# A nanobody against a VOC domain protein

The surface covered by this nanobody combined a patch of β-strands with loops rich in proline, tryptophan and acidic residues. It belonged to a VOC domain-containing protein from Actinomycetes.

Target sequence: MNRLGAVVVEARDPRALARFYANLLDLPITSAEDDWVDVGHTGATRLSFQLAPEHQPPAWPDPASPMQFHLDIDVDDIDAAEATALELGATRLPWPPEWDDPAPESGERTDGFRVYADPAGHPFCLCRA

Starting nanobody: QVQLQESGGGLVQAGGSLRLSCAASAADFSSYSFGWYRQAPGKERAAAAAAFSSGRTKAADSVKGRFTISRDNAKNTVYLQMNSLKPEDTAVYYCAAGHAKKRLQIYWGQGTQVTVSS

Predicted starting complex, target first:
Amino acid sequence: MNRLGAVVVEARDPRALARFYANLLDLPITSAEDDWVDVGHTGATRLSFQLAPEHQPPAWPDPASPMQFHLDIDVDDIDAAEATALELGATRLPWPPEWDDPAPESGERTDGFRVYADPAGHPFCLCRA
Amino acid sequence: QVQLQESGGGLVQAGGSLRLSCAASAADFSSYSFGWYRQAPGKERAAAAAAFSSGRTKAADSVKGRFTISRDNAKNTVYLQMNSLKPEDTAVYYCAAGHAKKRLQIYWGQGTQVTVSS
């Protein structure tokens, strides 16, 4: 039987990026070396962070510099998850980029997901569960 | 699958106007947000204007007051009215679409050239 062991993310500072996702996902760092950090346990979905000293983040949504991969993180409360992500160092990337859809007058939320850059510049989404 | 087809580009004198159209094939057009992006030679593709699925619109500071985006949900078409054109507006203009609630995916048109001569 074949199983997905981990999704591996490149970063110039893999320990710092691992801390970002560990805190955002409420998962433990389960292994940490100078060039490799694991978040999450064996037998579950695991994120790993590999040292890449020359990493250049994508320039999403420019097709010449695509994200190639991104994480979709399902959240129970997207406003609380956003506040946490921003405090941890994420940057909101609204669709279209650089512009937020203004909130409706009723206060009712209409977005199903929001796009961010993590502290290393990888785009990711928070998605309403 | 969303397919986008731009039209209306061309050569225009500075101070002139053009109207770009983007015909979209989408089963649920009103649930999509649309944008016009432009790419000048040697530069990254940049957003010029957006028409959100909510019906609200936004324009980049560099074109504010001169470009107006609109959408016609009955005709599955998005428009960019470009007035007071300047040579620095010369670029390939791309229509882009994304679903506001489903998932992150951007659909691009093939682009239409706008050239503004002095």

All structures and binding effects here came from computation, with nothing measured. Residues are numbered sequentially along each chain, without an antibody numbering scheme. Each mutant was made from the working design, the best found up to that point, and compared with it.

## The CDR loops and the target's tryptophans

In G98N+I106L, both replacements lay in CDR3. Gly98 had grazed target Trp95, while Ile106 had rested against target Trp60, Pro61 and Trp95. Predicted affinity went up, and this became the working design. Asn98 brushed target Phe113, Leu106 kept only Trp60, and the binder's Leu104 lost target His70. These sparser contacts did not explain the gain.

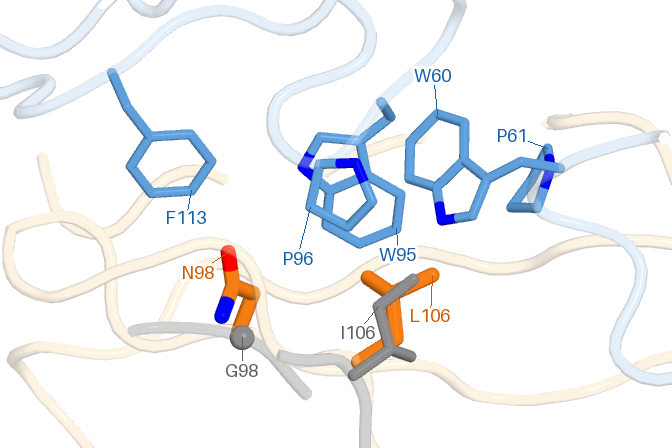
G98N and I106L near target Trp60, Pro61, Trp95 and Phe113, with old side chains gray, new ones orange and target residues blue. These views use one predicted model apiece and draw its polar contacts as dashes; the description keeps to bonds found in a majority of the models.

F52E+Q105L replaced CDR2's Phe52, which had lain against target Trp99, Asp100 and Asp101, and CDR3's Gln105, which had no lasting contact. The mutant was predicted to bind far better, and both replacements were carried forward. The binder shifted, and Glu52 hydrogen-bonded to target Trp99 and Thr110 and touched Arg109, despite the like charge of Asp111 nearby. The binder's Arg56 spread along the same loop, while Leu105 found no partner. A carboxylate may have suited these hydrogen-bond donors better than a phenyl ring, although Glu52 was not tested alone.

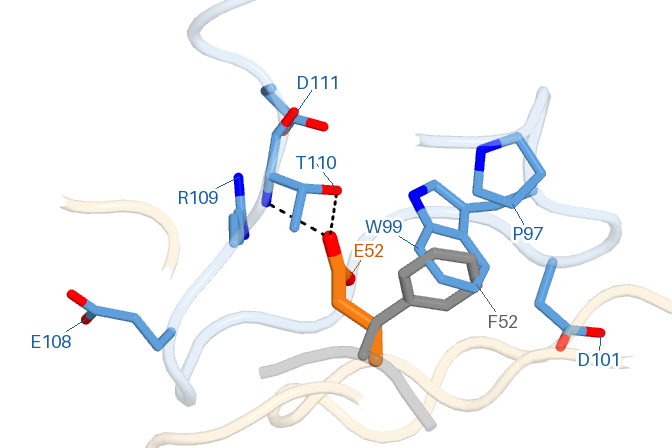
F52E beside target Trp99, Asp101, Arg109, Thr110 and Asp111.

S33V+K101R altered CDR1's Ser33, which had touched target Trp95, and CDR3's Lys101, which had skimmed target Glu108. The modelled grip was far looser than before. Val33 reached target Trp95, Trp99 and Thr110, Arg101 held nothing steadily, and the binder's Glu52 lost its hydrogen bond to Trp99. The branched valine may have crowded that polar arrangement.

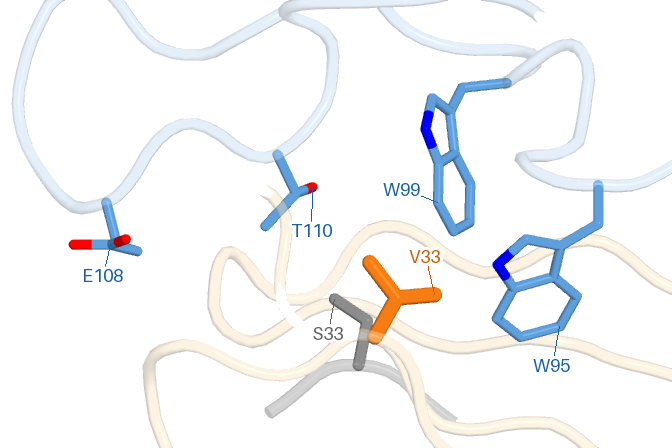
S33V among target Trp95, Trp99, Glu108 and Thr110.

## CDR2 on the acidic loop, CDR3 on the strands

R56S+L104G shortened two side chains. Arg56 had stretched along target Trp99 and Asp101 through Pro104, forming a salt bridge with Asp111. Leu104 had filled a pocket lined by target Trp60, Met67, His70, Val115 and Cys125. Computed binding moved sharply downward. Ser56 made no steady contact, and Gly104 offered only a backbone hydrogen bond to Trp60. Losing the charge pair and emptying the largely nonpolar pocket could each have contributed.

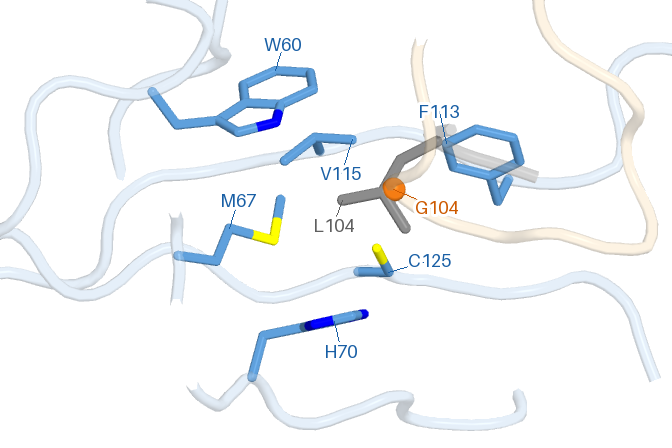
L104G at target Trp60, Met67, His70, Val115 and Cys125.

E52F+L105G removed the binder's glutamate from target Trp99 and Thr110, along with a leucine that had no stable partner. Of the two designs, the working design was the better predicted binder by far. The nanobody moved, Phe52 lay along target Trp99 through Pro102, and Gly105 grazed target Trp60 and Pro61. This supported a role for the Glu52 hydrogen bonds, though glycine might also have loosened CDR3.

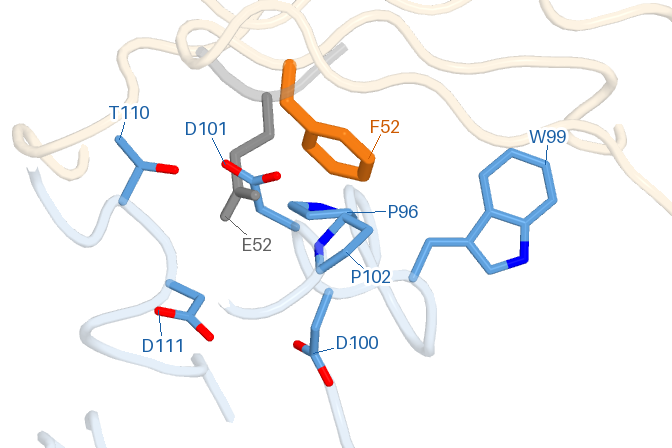
E52F near target Trp99, Asp100, Asp101, Pro102 and Thr110.

S54L+L104V changed the binder's pocket leucine and Ser54, which had touched target Pro104 and Gly107 and shared a backbone hydrogen bond with Glu108. The mutant fell far short of the working design in predicted binding. In a shifted pose, Leu54 only skimmed target Thr110, and Val104 reached just Met67 and Phe113. Valine was probably too short for the pocket, and leucine may have been too bulky for the close backbone pairing.

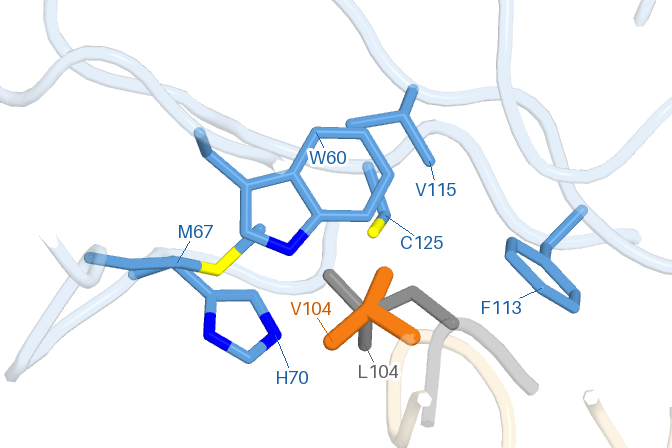
L104V near target Trp60, Met67, Phe113 and Val115.

S53H+L104I paired another replacement of the pocket leucine with one at Ser53, which had hydrogen-bonded to the backbone of target Glu108. Predicted affinity went down. Ile104 kept the leucine's partners, but His53 traded Glu108 for target Thr110. The binder also lost the Glu52 bond to target Trp99 and the Arg56 bridge to target Asp111. Disruption of CDR2 seemed the likelier cause, although isoleucine's shape could have mattered.

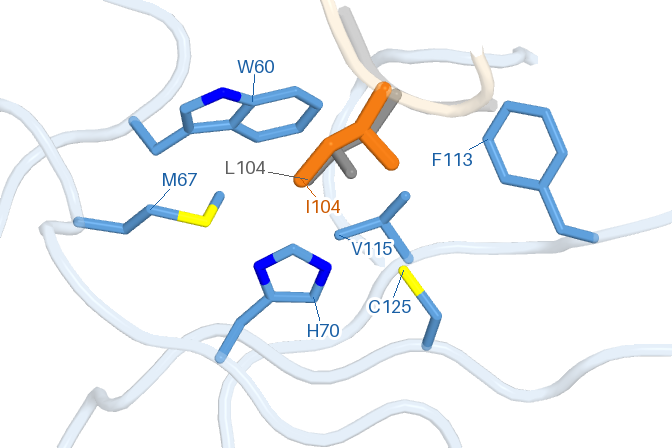
L104I among target Trp60, Met67, His70, Val115 and Cys125.

S54R+L104I made the same pocket replacement while changing Ser54, the binder's backbone partner for target Glu108. This mutant was modelled as a far worse binder and was dropped. Ile104 again occupied the pocket, adding target Phe113. Arg54 formed a salt bridge with Glu108, but the backbone pairing disappeared, as did the Glu52 bond to target Trp99. A new charge pair apparently could not make up for the close fit it displaced.

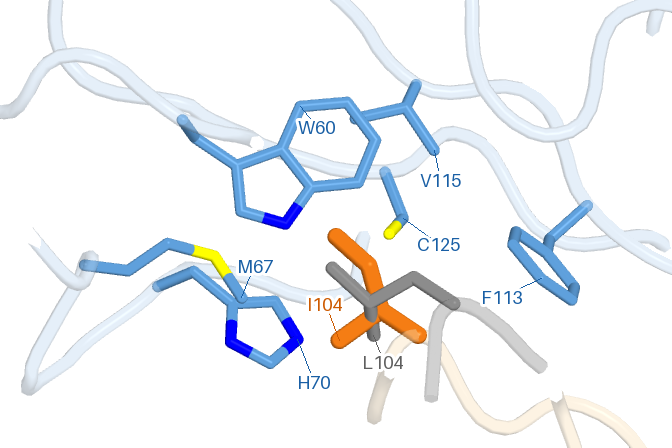
L104I beside target Trp60, Met67, His70, Phe113, Val115 and Cys125.

R103K+L104M changed the pocket leucine and its CDR3 neighbor Arg103, which had formed a salt bridge with target Asp72 and leaned on Phe113 and Cys127. The predicted grip was tighter than before, and this became the working design. Lys103 and Met104 kept exactly their predecessors' partners, so the contacts alone did not explain the gain. Flexible, unbranched methionine may have fitted the pocket more comfortably, but lysine could equally have helped.

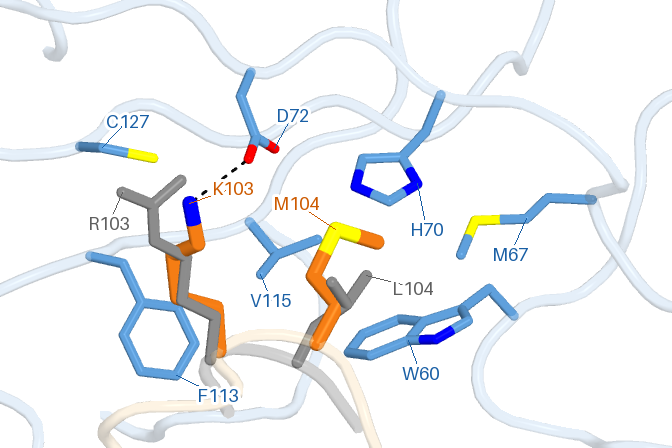
R103K and L104M near target Trp60, Met67, His70, Asp72, Phe113 and Cys127.

R56S+K103P removed two positive charges from the binder: Arg56, paired with target Asp111, and Lys103, paired with target Asp72. Modelled binding moved steeply downward. The pose changed, Ser56 had no lasting partner, and Pro103 retained only target Phe113. The missing salt bridges were a plausible cause, and proline may also have constrained the CDR3 backbone.

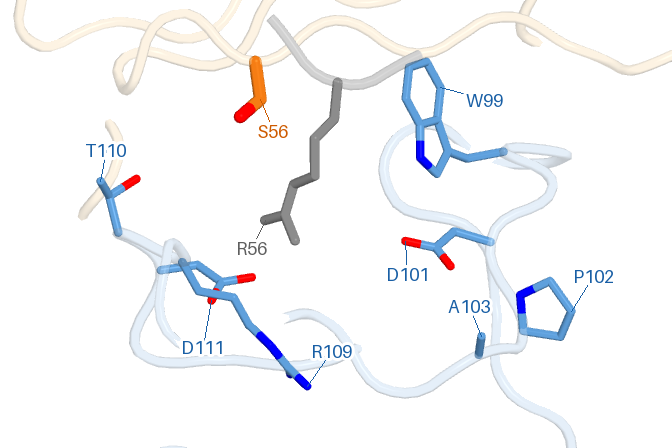
R56S near target Trp99, Asp101, Pro102, Ala103 and Asp111.

## Small residues and their neighbors along the loop

A50G+G55R altered CDR2 at Ala50, which had nestled against target Trp95 and Trp99, and Gly55, which had brushed target Asp101 and Pro104. The prediction favored the working design by a wide margin. The binder shifted, Gly50 merely grazed target Glu98 and Trp99, and Arg55 found no steady contact. Alanine's methyl group may have filled useful space between the rings, while glycine may have allowed the CDR2 turn its shape.

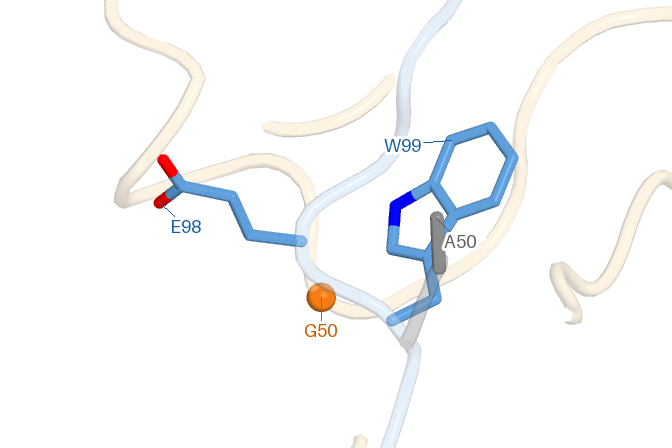
A50G beside target Glu98 and Trp99, with the old binder laid onto the new pose.

S31P+S54Y replaced CDR1's Ser31, lightly touching target Glu108, and CDR2's Ser54, lying against target Gly107 and backbone-paired with Glu108. The mutant greatly underperformed the working design in computed binding. Pro31 had no stable contact, and Tyr54 lay on target Arg109 and Thr110 without the backbone bond. As with leucine and arginine, a large side chain at 54 seemed to prevent close approach.

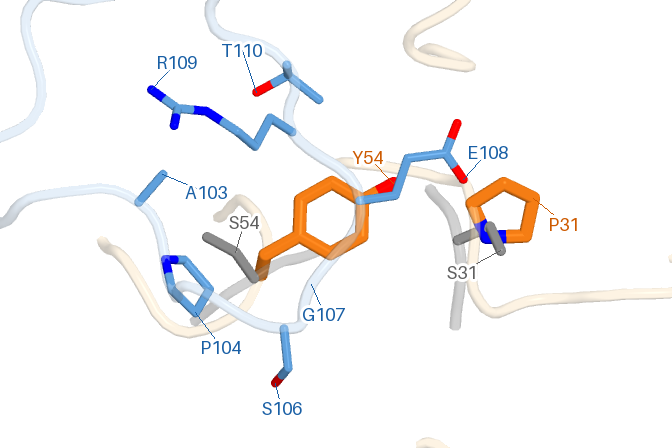
S31P and S54Y near target Gly107, Glu108, Arg109 and Thr110.

R56H+M104I changed the binder's arginine bridging to target Asp111 and its methionine in the pocket beside target Trp60. Predicted affinity fell a long way. No reliable binding arrangement emerged, so the new contacts could not be read. Isoleucine had occupied the pocket in earlier mutants, which cast tentative suspicion on the shorter, mostly neutral histidine.

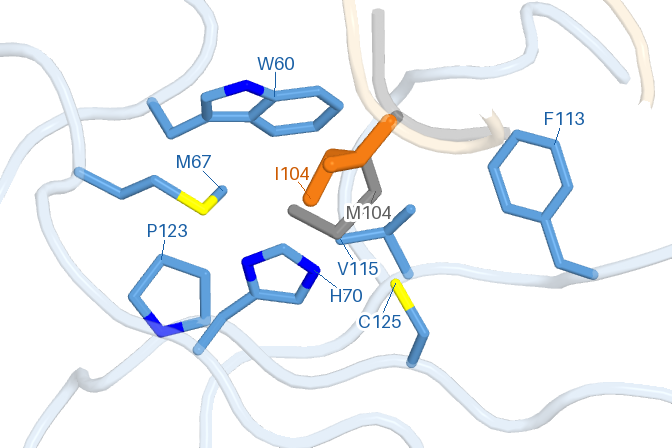
M104I with target Trp60, Met67, His70, Val115 and Cys125.

S31L+E52M put nonpolar side chains in place of the binder's Ser31, at the edge of target Glu108, and Glu52, hydrogen-bonded to target Trp99 and Thr110. The mutant was predicted to bind far worse and was set aside. Leu31 held nothing steadily, while Met52 settled against target Trp95, Pro97 and Trp99. Nonpolar contact apparently did not substitute for the glutamate's hydrogen bonds.

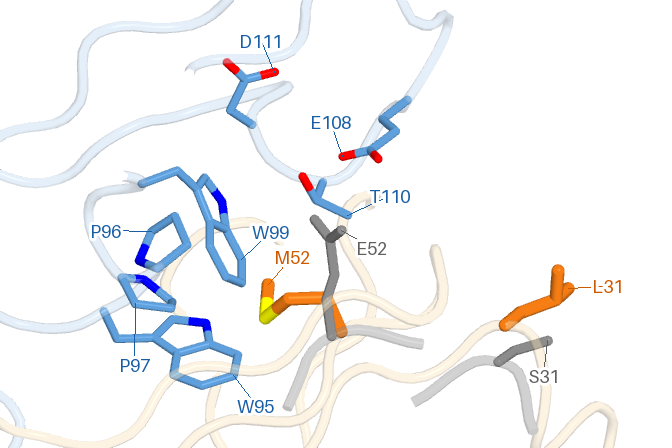
S31L and E52M near target Trp95, Pro97, Trp99, Glu108 and Thr110.

E52F+K103R restored two starting residues, replacing the glutamate bonded to target Trp99 and Thr110 and the lysine bridging to target Asp72. The expected grip was far looser than the working design's. In an altered pose, Phe52 touched target Trp99 and Asp101, while Arg103 kept the salt bridge but lost Phe113. Since arginine had served in earlier working designs, position 52 was the likelier source of most of the loss.

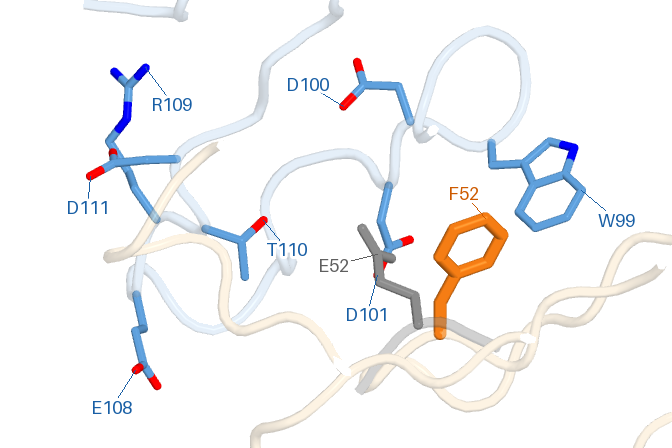
E52F among target Trp99, Asp101, Arg109, Thr110 and Asp111.

## The far end of CDR2

F34L+K58Y changed CDR1's Phe34, which had skimmed target Trp95, and CDR2's Lys58. That lysine had lain across target Pro97 and Trp99, hydrogen-bonded to the Glu98 backbone and formed a salt bridge with Asp100. Computed binding moved downward. Leu34 still skimmed Trp95, and Tyr58 kept Pro97 and Trp99 but lost the polar links. The ring seemed to mimic lysine's hydrocarbon stem without replacing its charged tip, though Leu34 might also have disturbed the nanobody's core.

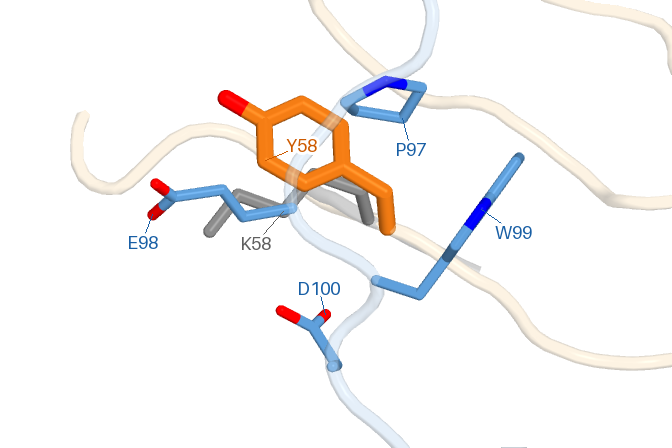
K58Y beside target Pro97, Glu98, Trp99 and Asp100.

K58L+N98F replaced that same lysine and CDR3's Asn98, which by then hydrogen-bonded to target Trp95. The working design was by far the stronger predicted binder. The nanobody shifted, Leu58 kept only target Trp99, and Phe98 lay against target Trp95 and Pro96. Both positions had surrendered polar bonds, which probably outweighed the new aromatic contact.

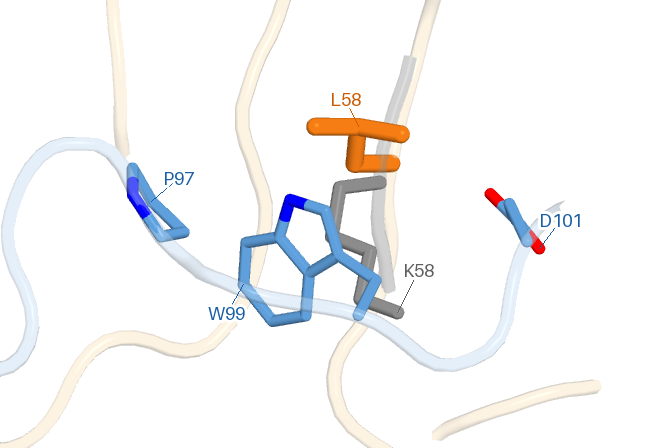
K58L near target Pro97, Trp99 and Asp101, with the old binder laid onto the new pose.

## The whole interface

The best design carried F52E+G98N+R103K+L104M+Q105L+I106L. It was predicted to bind far better than the starting nanobody, and its interface was modelled with confidence.

Final nanobody: QVQLQESGGGLVQAGGSLRLSCAASAADFSSYSFGWYRQAPGKERAAAAAAESSGRTKAADSVKGRFTISRDNAKNTVYLQMNSLKPEDTAVYYCAANHAKKKMLLYWGQGTQVTVSS

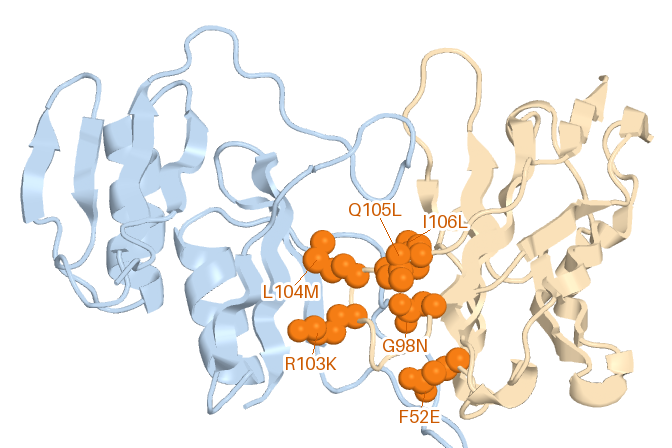
The whole final complex, with the target pale blue, the binder pale orange and side chains that differ from the start as orange spheres.

Because replacements came in pairs, the preference at any single position remained an inference. Along the target's acidic loop, the predictions favored a polar, closely fitted CDR2. Glu52 accepted hydrogen bonds from target Trp99 and Thr110, while long, positive Arg56 and Lys58 reached target Asp111 and Asp100. Small Ser53 and Ser54 met the backbone of target Glu108, and Ala50 fitted against target Trp95 and Trp99.

In CDR3, the predictions favored a positive residue at 103 for target Asp72 and a long nonpolar one at 104 for the pocket of target Trp60, Met67, His70, Val115 and Cys125. Lysine with methionine was the best pair tried. Asn98 supplied a hydrogen bond to target Trp95, while the binder's Leu106 and framework Tyr37, Arg45 and Trp108 covered the target loop from Trp60 to Pro63.

The predictions argued against bulk at binder positions 53 and 54, nonpolar residues at 52, loss of positive charge at 56, 58 or 103, and a short side chain at 104. New contacts were a poor trade whenever they came at the expense of the hydrogen bonds and salt bridges holding CDR2 against the loop.